# Designing a minibinder against a Streptomyces DUF4352 domain-containing protein

Target sequence: MTRELEGGGKAVHTLRSVIDPAEMKPGELGPLLEGGSWAALELSFENVGEKDIEERPLHRAAVGPREGEKPLGTTATDFEPVQGPALPQVVRLKPGESVEGFLVMEVGRPGPVFGTVTYSPGRSGDIVWQVD

Starting binder: HRLFEGLSREERRRFIRRVRFLYILHNNVYERLFDAIKEDPNSEAARELREFLRELIEFFEEIAEEILEESEDPAVKKAVRRLRKNAREIKKEL

All structures and binding outcomes described here were predicted by computer, and none was measured in an experiment.

## The acidic loops and their neighbors

The first mutant changed K to E at binder position 78, where the lysine had formed a salt bridge with target E28. Computed binding went down. The glutamate found no stable partner, probably because the charge reversal had turned an attraction into a repulsion.

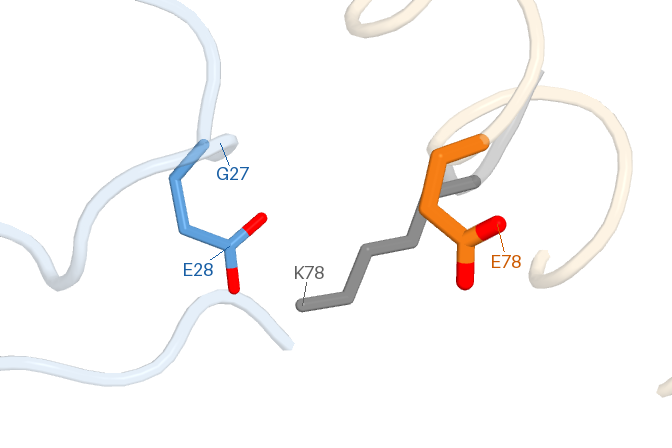
K to E at position 78 near target G27 and E28, with the old side chain gray, the new one orange and target residues blue. Here and below, any dashes link polar atoms that lie close in one sampled model; some don't hold up in repeat predictions, and the text doesn't count them.

The next mutant combined Y to N at position 23 with H to A at position 26. Binder Y23 had lain against target T77, D78 and F79 and hydrogen-bonded to D78, while H26 had only grazed target L58 and Q89. Predicted affinity fell sharply, and no reliable complex emerged. Losing nonpolar surface at position 23 was a plausible cause, though the mutations were not separated.

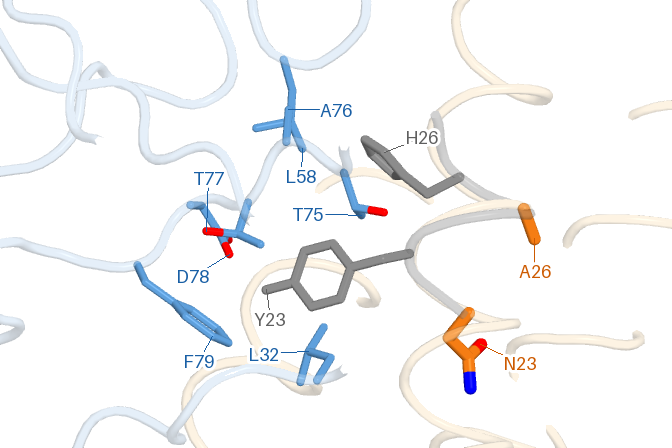
Y to N at position 23 and H to A at position 26, overlaid on the earlier pose near target L58, T77, D78 and F79.

Three mutations came together: R to G at position 32, A to V at position 75 and E to T at position 93. The binder's arginine had rested on target H59 and its alanine on target L29. Its glutamate had formed salt bridges with target R56 and R92, close to the like-charged E54. This mutant scored far below the starting design and could not be placed with confidence. Lost charge pairing or a helix loosened by glycine may have contributed.

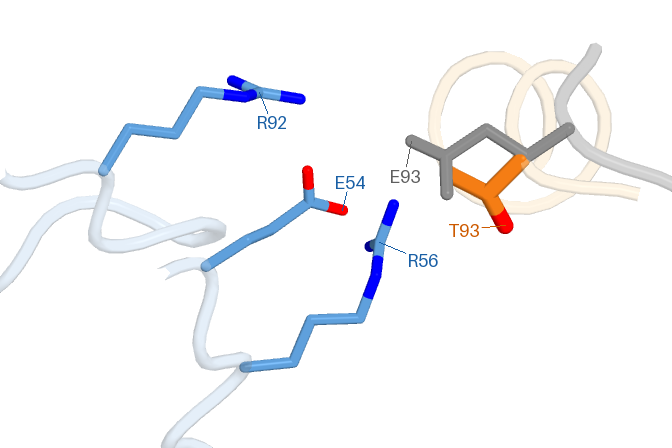
E to T at position 93, overlaid on the earlier pose beside target E54, R56 and R92.

Another mutant carried R to G at position 13, V to I at position 19 and A to L at position 75. Binder R13 had brushed target E34, V19 had brushed target L29 and L32, and A75 had sat against target L29. It underperformed in silico. The glycine made no lasting contact, the isoleucine reached target L29, and the leucine met target G27 and L29. Binder A79 lost target F79, suggesting that added bulk had displaced neighboring packing.

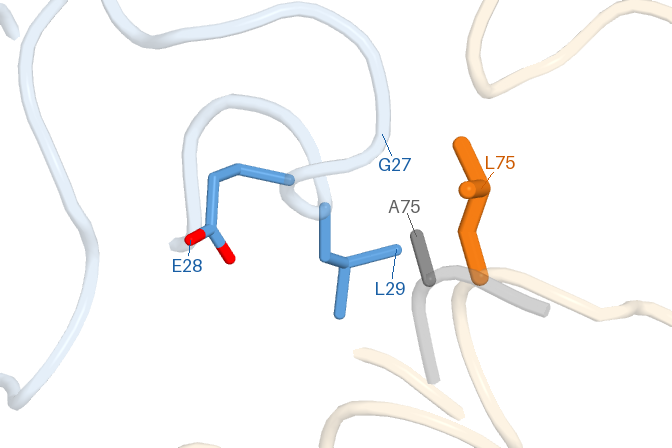
A to L at position 75 beside target G27, E28 and L29.

R to E at position 20 was paired with D to H at position 35. Binder R20 had covered target L32 and L33. Binder D35, near the like-charged target E6, had made a hydrogen bond to target H59 and a salt bridge to target R60. The pair was computed to be unfavorable. Binder E20 kept L32 but approached the acidic target E106, while H35 traded its old partners for packing and a hydrogen bond with target E6. Either the repulsion or the lost salt bridge could have been responsible.

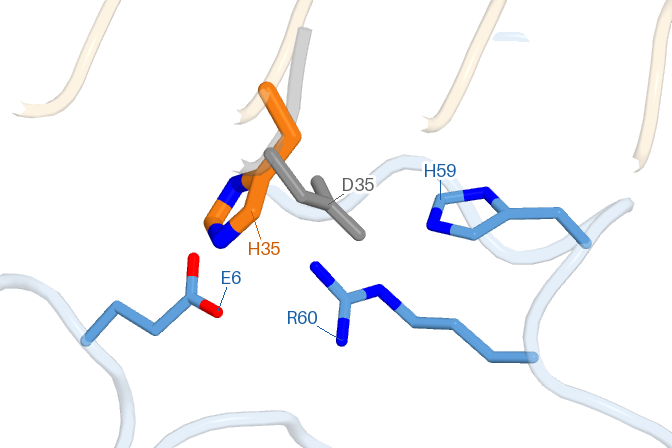
D to H at position 35 among target E6, H59 and R60.

## The binder's N-terminus and the target's threonine loop

L to G at position 3 altered a binder loop residue with no persistent target contact. Predicted affinity rose, and this mutant became the current lead. The glycine made no contact either, but binder R20 gained a salt bridge with target E106. Any effect was presumably indirect.

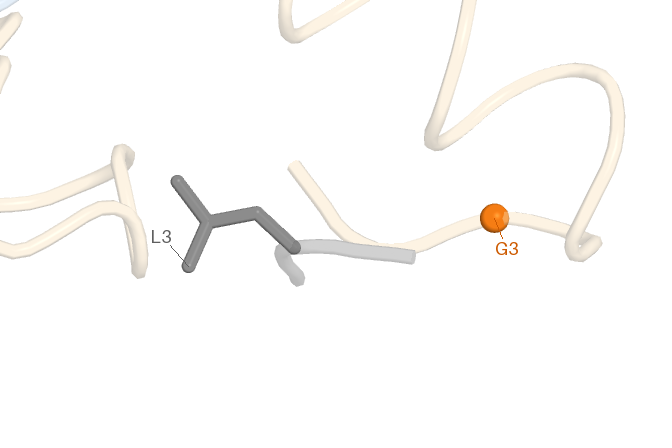
L to G at position 3, with the old binder overlaid on the new pose and no target residue close enough to draw.

The following mutant introduced F to E at position 4, Y to L at position 23 and F to M at position 60. Of these, only binder Y23 had engaged the target, at T77, D78 and F79. Computed binding went up, and all three mutations were carried forward. Binder L23 settled against target T75 and T77, R20 added packing on target E106, and positions 4 and 60 stayed out of contact. Leucine may have suited the threonine methyl groups, although its own contribution was not isolated.

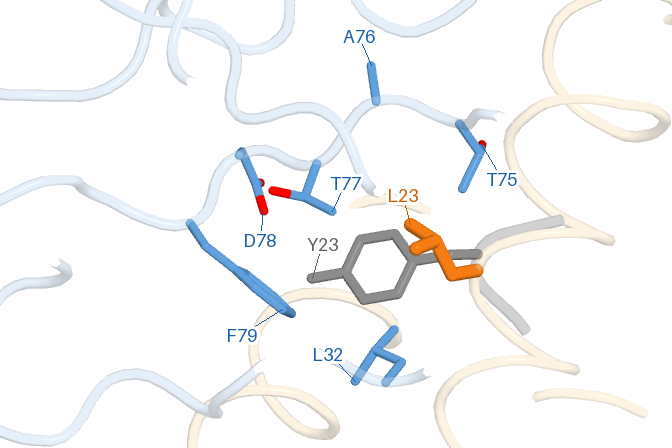
Y to L at position 23 beside target T75, T77, D78 and F79.

## The center of the interface, around target H59 and D78

N to A at position 27 accompanied N to E at position 86. Binder N27 had hydrogen-bonded to the backbone of target A76, and N86 had hydrogen-bonded to target D78 while touching Q89. Predicted affinity fell steeply. Binder A27 packed against target L58 and T75, E86 put its negative charge beside target D78, and L23 left the threonines. The new packing apparently could not make up for the lost hydrogen bonds and added repulsion.

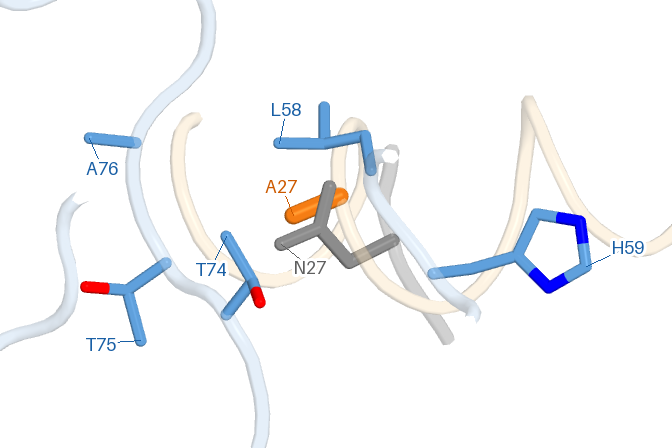
N to A at position 27 near target L58, T75 and A76.

E to H at position 31 replaced a binder glutamate that had formed a salt bridge with target R56 and leaned on H59. The mutant scored below the current lead. The histidine hydrogen-bonded to target R56 and Q89 and packed against both, as well as L58 and H59. Charge complementarity with R56 seemed to matter more than broader contact.

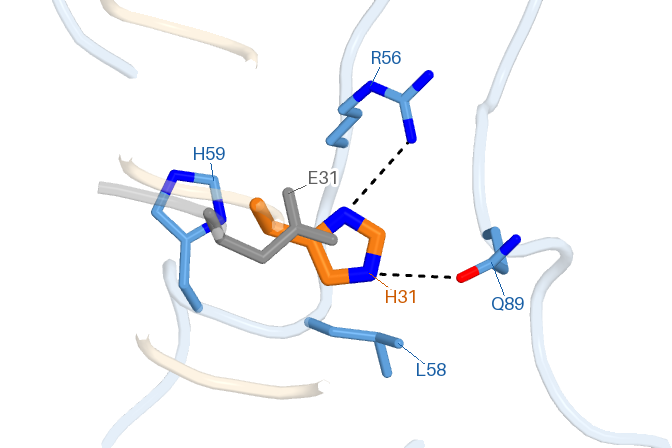
E to H at position 31 among target R56, L58, H59 and Q89.

F to D at position 34, D to E at position 35 and K to N at position 78 were made together. Binder F34 had lain on target R56, D35 had engaged target H59 and R60, and K78 had paired with target E28. Computed binding went far down. In a shifted pose, binder D34 took over H59 and R60, E35 had no stable partner, and N78 only skimmed target G27. Moving the acidic anchor may have pulled the helix out of register, compounding the loss of the lysine's salt bridge.

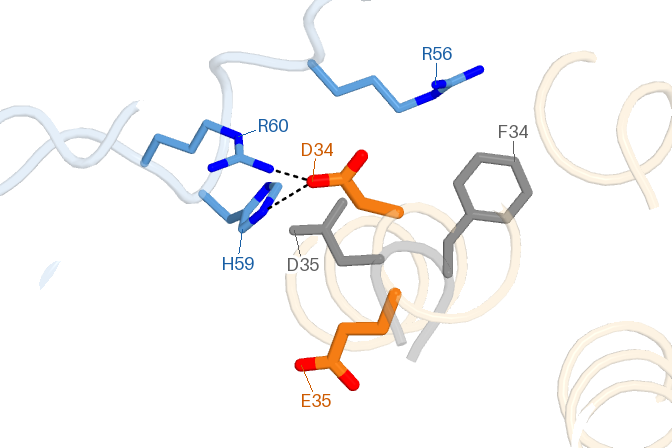
F to D at position 34 and D to E at position 35 near target R56, H59 and R60.

A further mutant combined N to K at position 27, K to R at position 38 and N to E at position 86. The binder's asparagines had hydrogen-bonded to target A76 and D78, respectively, whereas K38 had no steady contact in the current lead. It underperformed badly in silico and gave no trustworthy binding mode. Replacing these short amides with longer, charged side chains probably disrupted the fit.

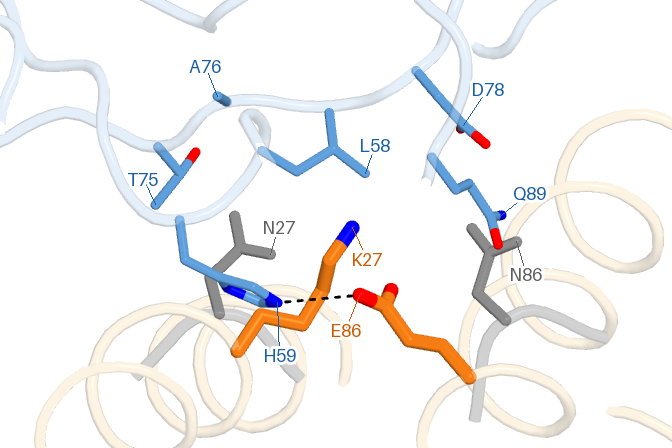
N to K at position 27 and N to E at position 86 near target A76, D78 and Q89.

## Target L29, F79 and the adjoining surface

A to W at position 79 changed a binder alanine that had nestled against target F79. The mutation was computed to be strongly unfavorable. Tryptophan contacted target L29 and F79, but binder N86 lost its hydrogen bond to target D78, and other packing disappeared. The large ring likely acted as a wedge where the surfaces needed to sit close.

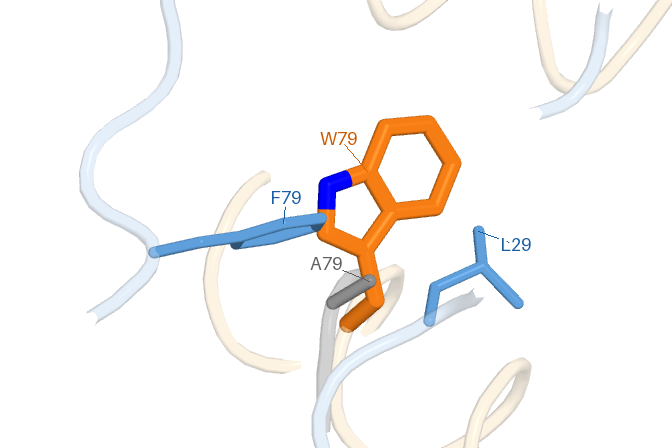
A to W at position 79 beside target L29 and F79.

Y to M at position 30 came with V to I at position 76. Binder Y30 had no regular target contact, and V76 had just reached target L29. This mutant outperformed the current lead in silico and replaced it. Neither position changed its contacts, but binder E31 gained a hydrogen bond to target Q89, and R32 gained packing on target H59 and a hydrogen bond to its backbone. Subtle repacking of the binder's helices was a possible explanation.

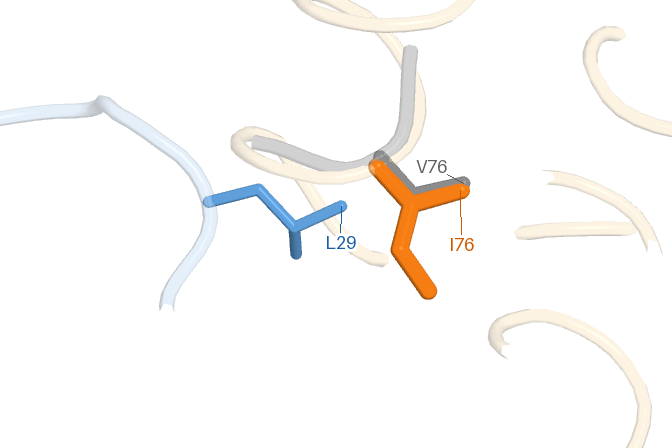
V to I at position 76 near target L29.

## The basic patch at target R56, R60 and R92

The next mutations were E to P at position 31, D to N at position 35 and E to M at position 93. These binder acids had formed salt bridges with target R56, R60 and R92, respectively. Predicted affinity fell by a wide margin. Binder P31 and N35 retained only target H59, and M93 scarcely reached target R56. Stripping negative charge from opposite these arginines was the likely cause, and proline may also have strained the helix.

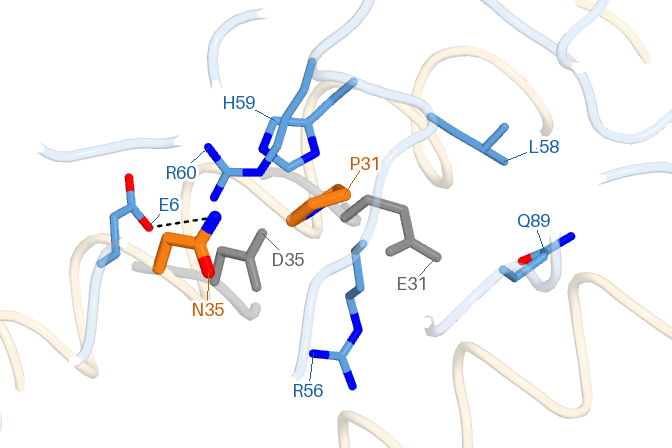
E to P at position 31 and D to N at position 35 near target R56, H59, R60 and Q89.

## The target surface along the binder's first helix

R to Q at position 20 replaced a binder arginine that had packed against target L32, L33 and E106 and formed a salt bridge with E106. Computed binding held about level, and the current lead was kept. Glutamine touched only target L32, which suggested that the salt bridge was dispensable.

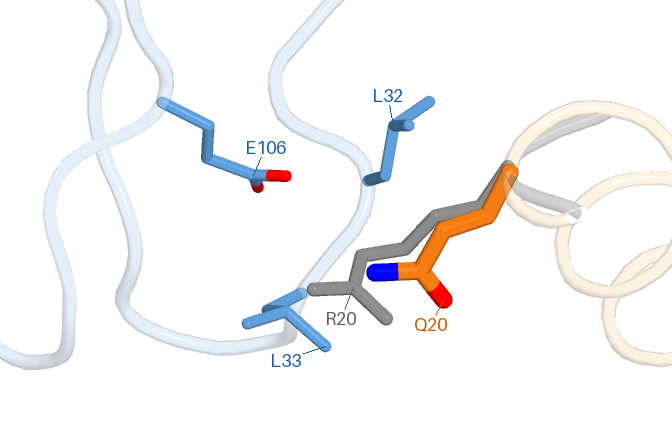
R to Q at position 20 beside target L32, L33 and E106.

R to L at position 20 was then joined by N to D at position 27. Binder R20 had the contacts just described, while N27 had touched target L58 and hydrogen-bonded to the target's A76 backbone. The mutant scored well below the current lead. The pose moved, with binder L20 keeping only target L32 and D27 losing stable contact. Since glutamine had been tolerated at position 20, suspicion fell on the aspartate, which lacked asparagine's hydrogen-bond donor.

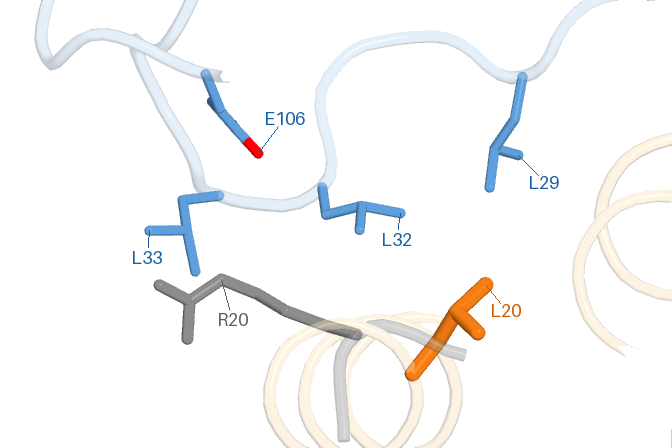
R to L at position 20 near target L29, L32, L33 and E106.

I to F at position 16 was combined with L to F at position 23. Binder I16 had rested on target L29 and L32, and L23 on target T75 and T77. Computed binding went down markedly. Binder F16 kept only L32, F23 turned to target L32 and F79, and the salt bridges to target E28 and R92 vanished. The starting design had accommodated tyrosine at position 23, so the problem may have been position 16 or the combined bulk.

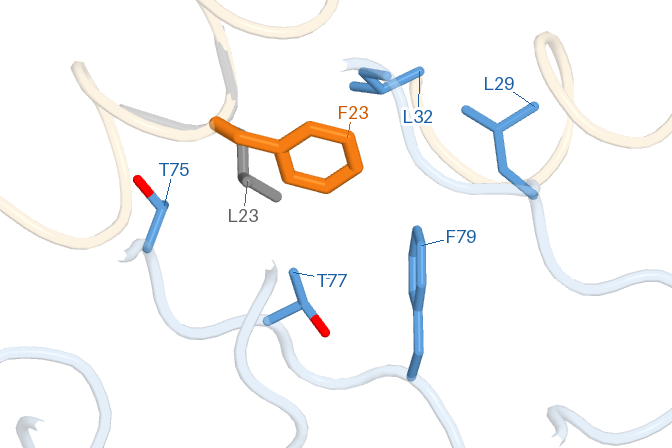
L to F at position 23 among target L29, L32, T75, T77 and F79.

R to P at position 32 changed a binder residue that had packed against target H59 and hydrogen-bonded to its backbone. Predicted affinity was essentially unchanged, and the arginine was retained. Proline kept the packing without the hydrogen bond, implying that this bond added little.

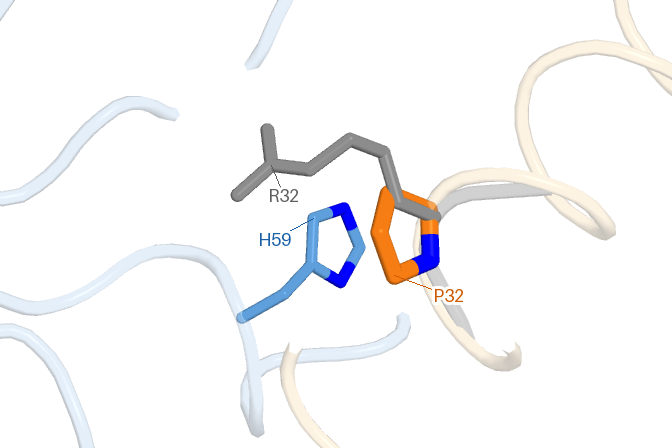
R to P at position 32 beside target H59.

R to E at position 12 and R to E at position 13 reversed adjacent charges. Binder R12 had lightly touched target L29, and R13 had formed a salt bridge with target E34. The pair was computed to be highly unfavorable. Neither glutamate held a target contact, and binder I16, R20 and L23 all lost some packing. Repulsion from this acidic target loop probably unseated that end of the helix.

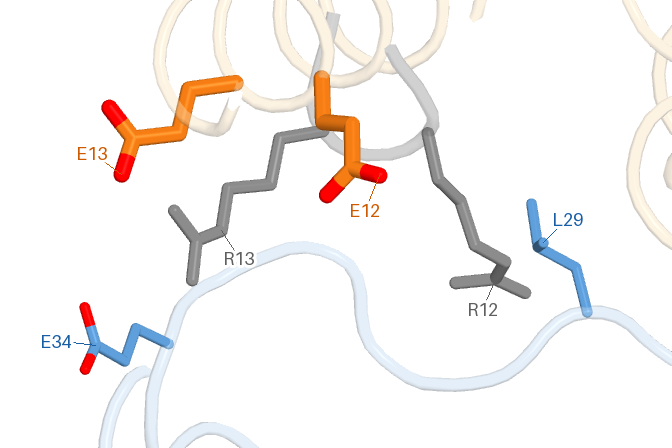
R to E at positions 12 and 13 near target L29 and E34.

## What this target wants from a binder

The best design scored far above the start in silico and had a confidently predicted interface. It carried L to G at position 3, F to E at position 4, Y to L at position 23, Y to M at position 30, F to M at position 60 and V to I at position 76.

Final binder: HRGEEGLSREERRRFIRRVRFLLILHNNVMERLFDAIKEDPNSEAARELREFLRELIEFMEEIAEEILEESEDPAIKKAVRRLRKNAREIKKEL

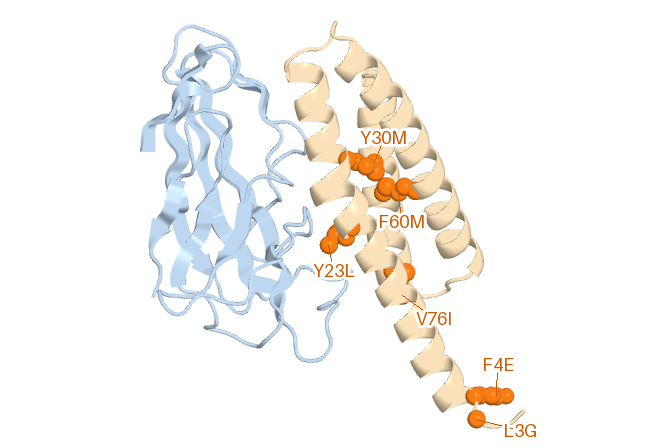
The final complex, with the target pale blue, the binder pale orange and the side chains that differ from the start as orange spheres.

The predictions favored complementary charges: binder R13 opposite target E34, binder K78 and R82 opposite target E28 and D78, and binder E31, D35 and E93 opposite target R56, R60 and R92. Positions 31 and 78 were tested alone, whereas the others rested on combined mutations or modelled contacts.

They also favored moderately sized aliphatic side chains, with binder I16 on target L29 and L32 and binder L23 on target T75 and T77. Alanine suited binder positions 75 and 79, close against target L29 and F79. Asparagines at binder positions 27 and 86 supplied hydrogen bonds to target A76 and D78. Position 20 tolerated glutamine, and position 32 tolerated proline.

The predictions argued against placing acids beside the target's acidic loops, neutralizing the partners of its arginines, replacing those asparagines or putting a bulky ring at binder position 79.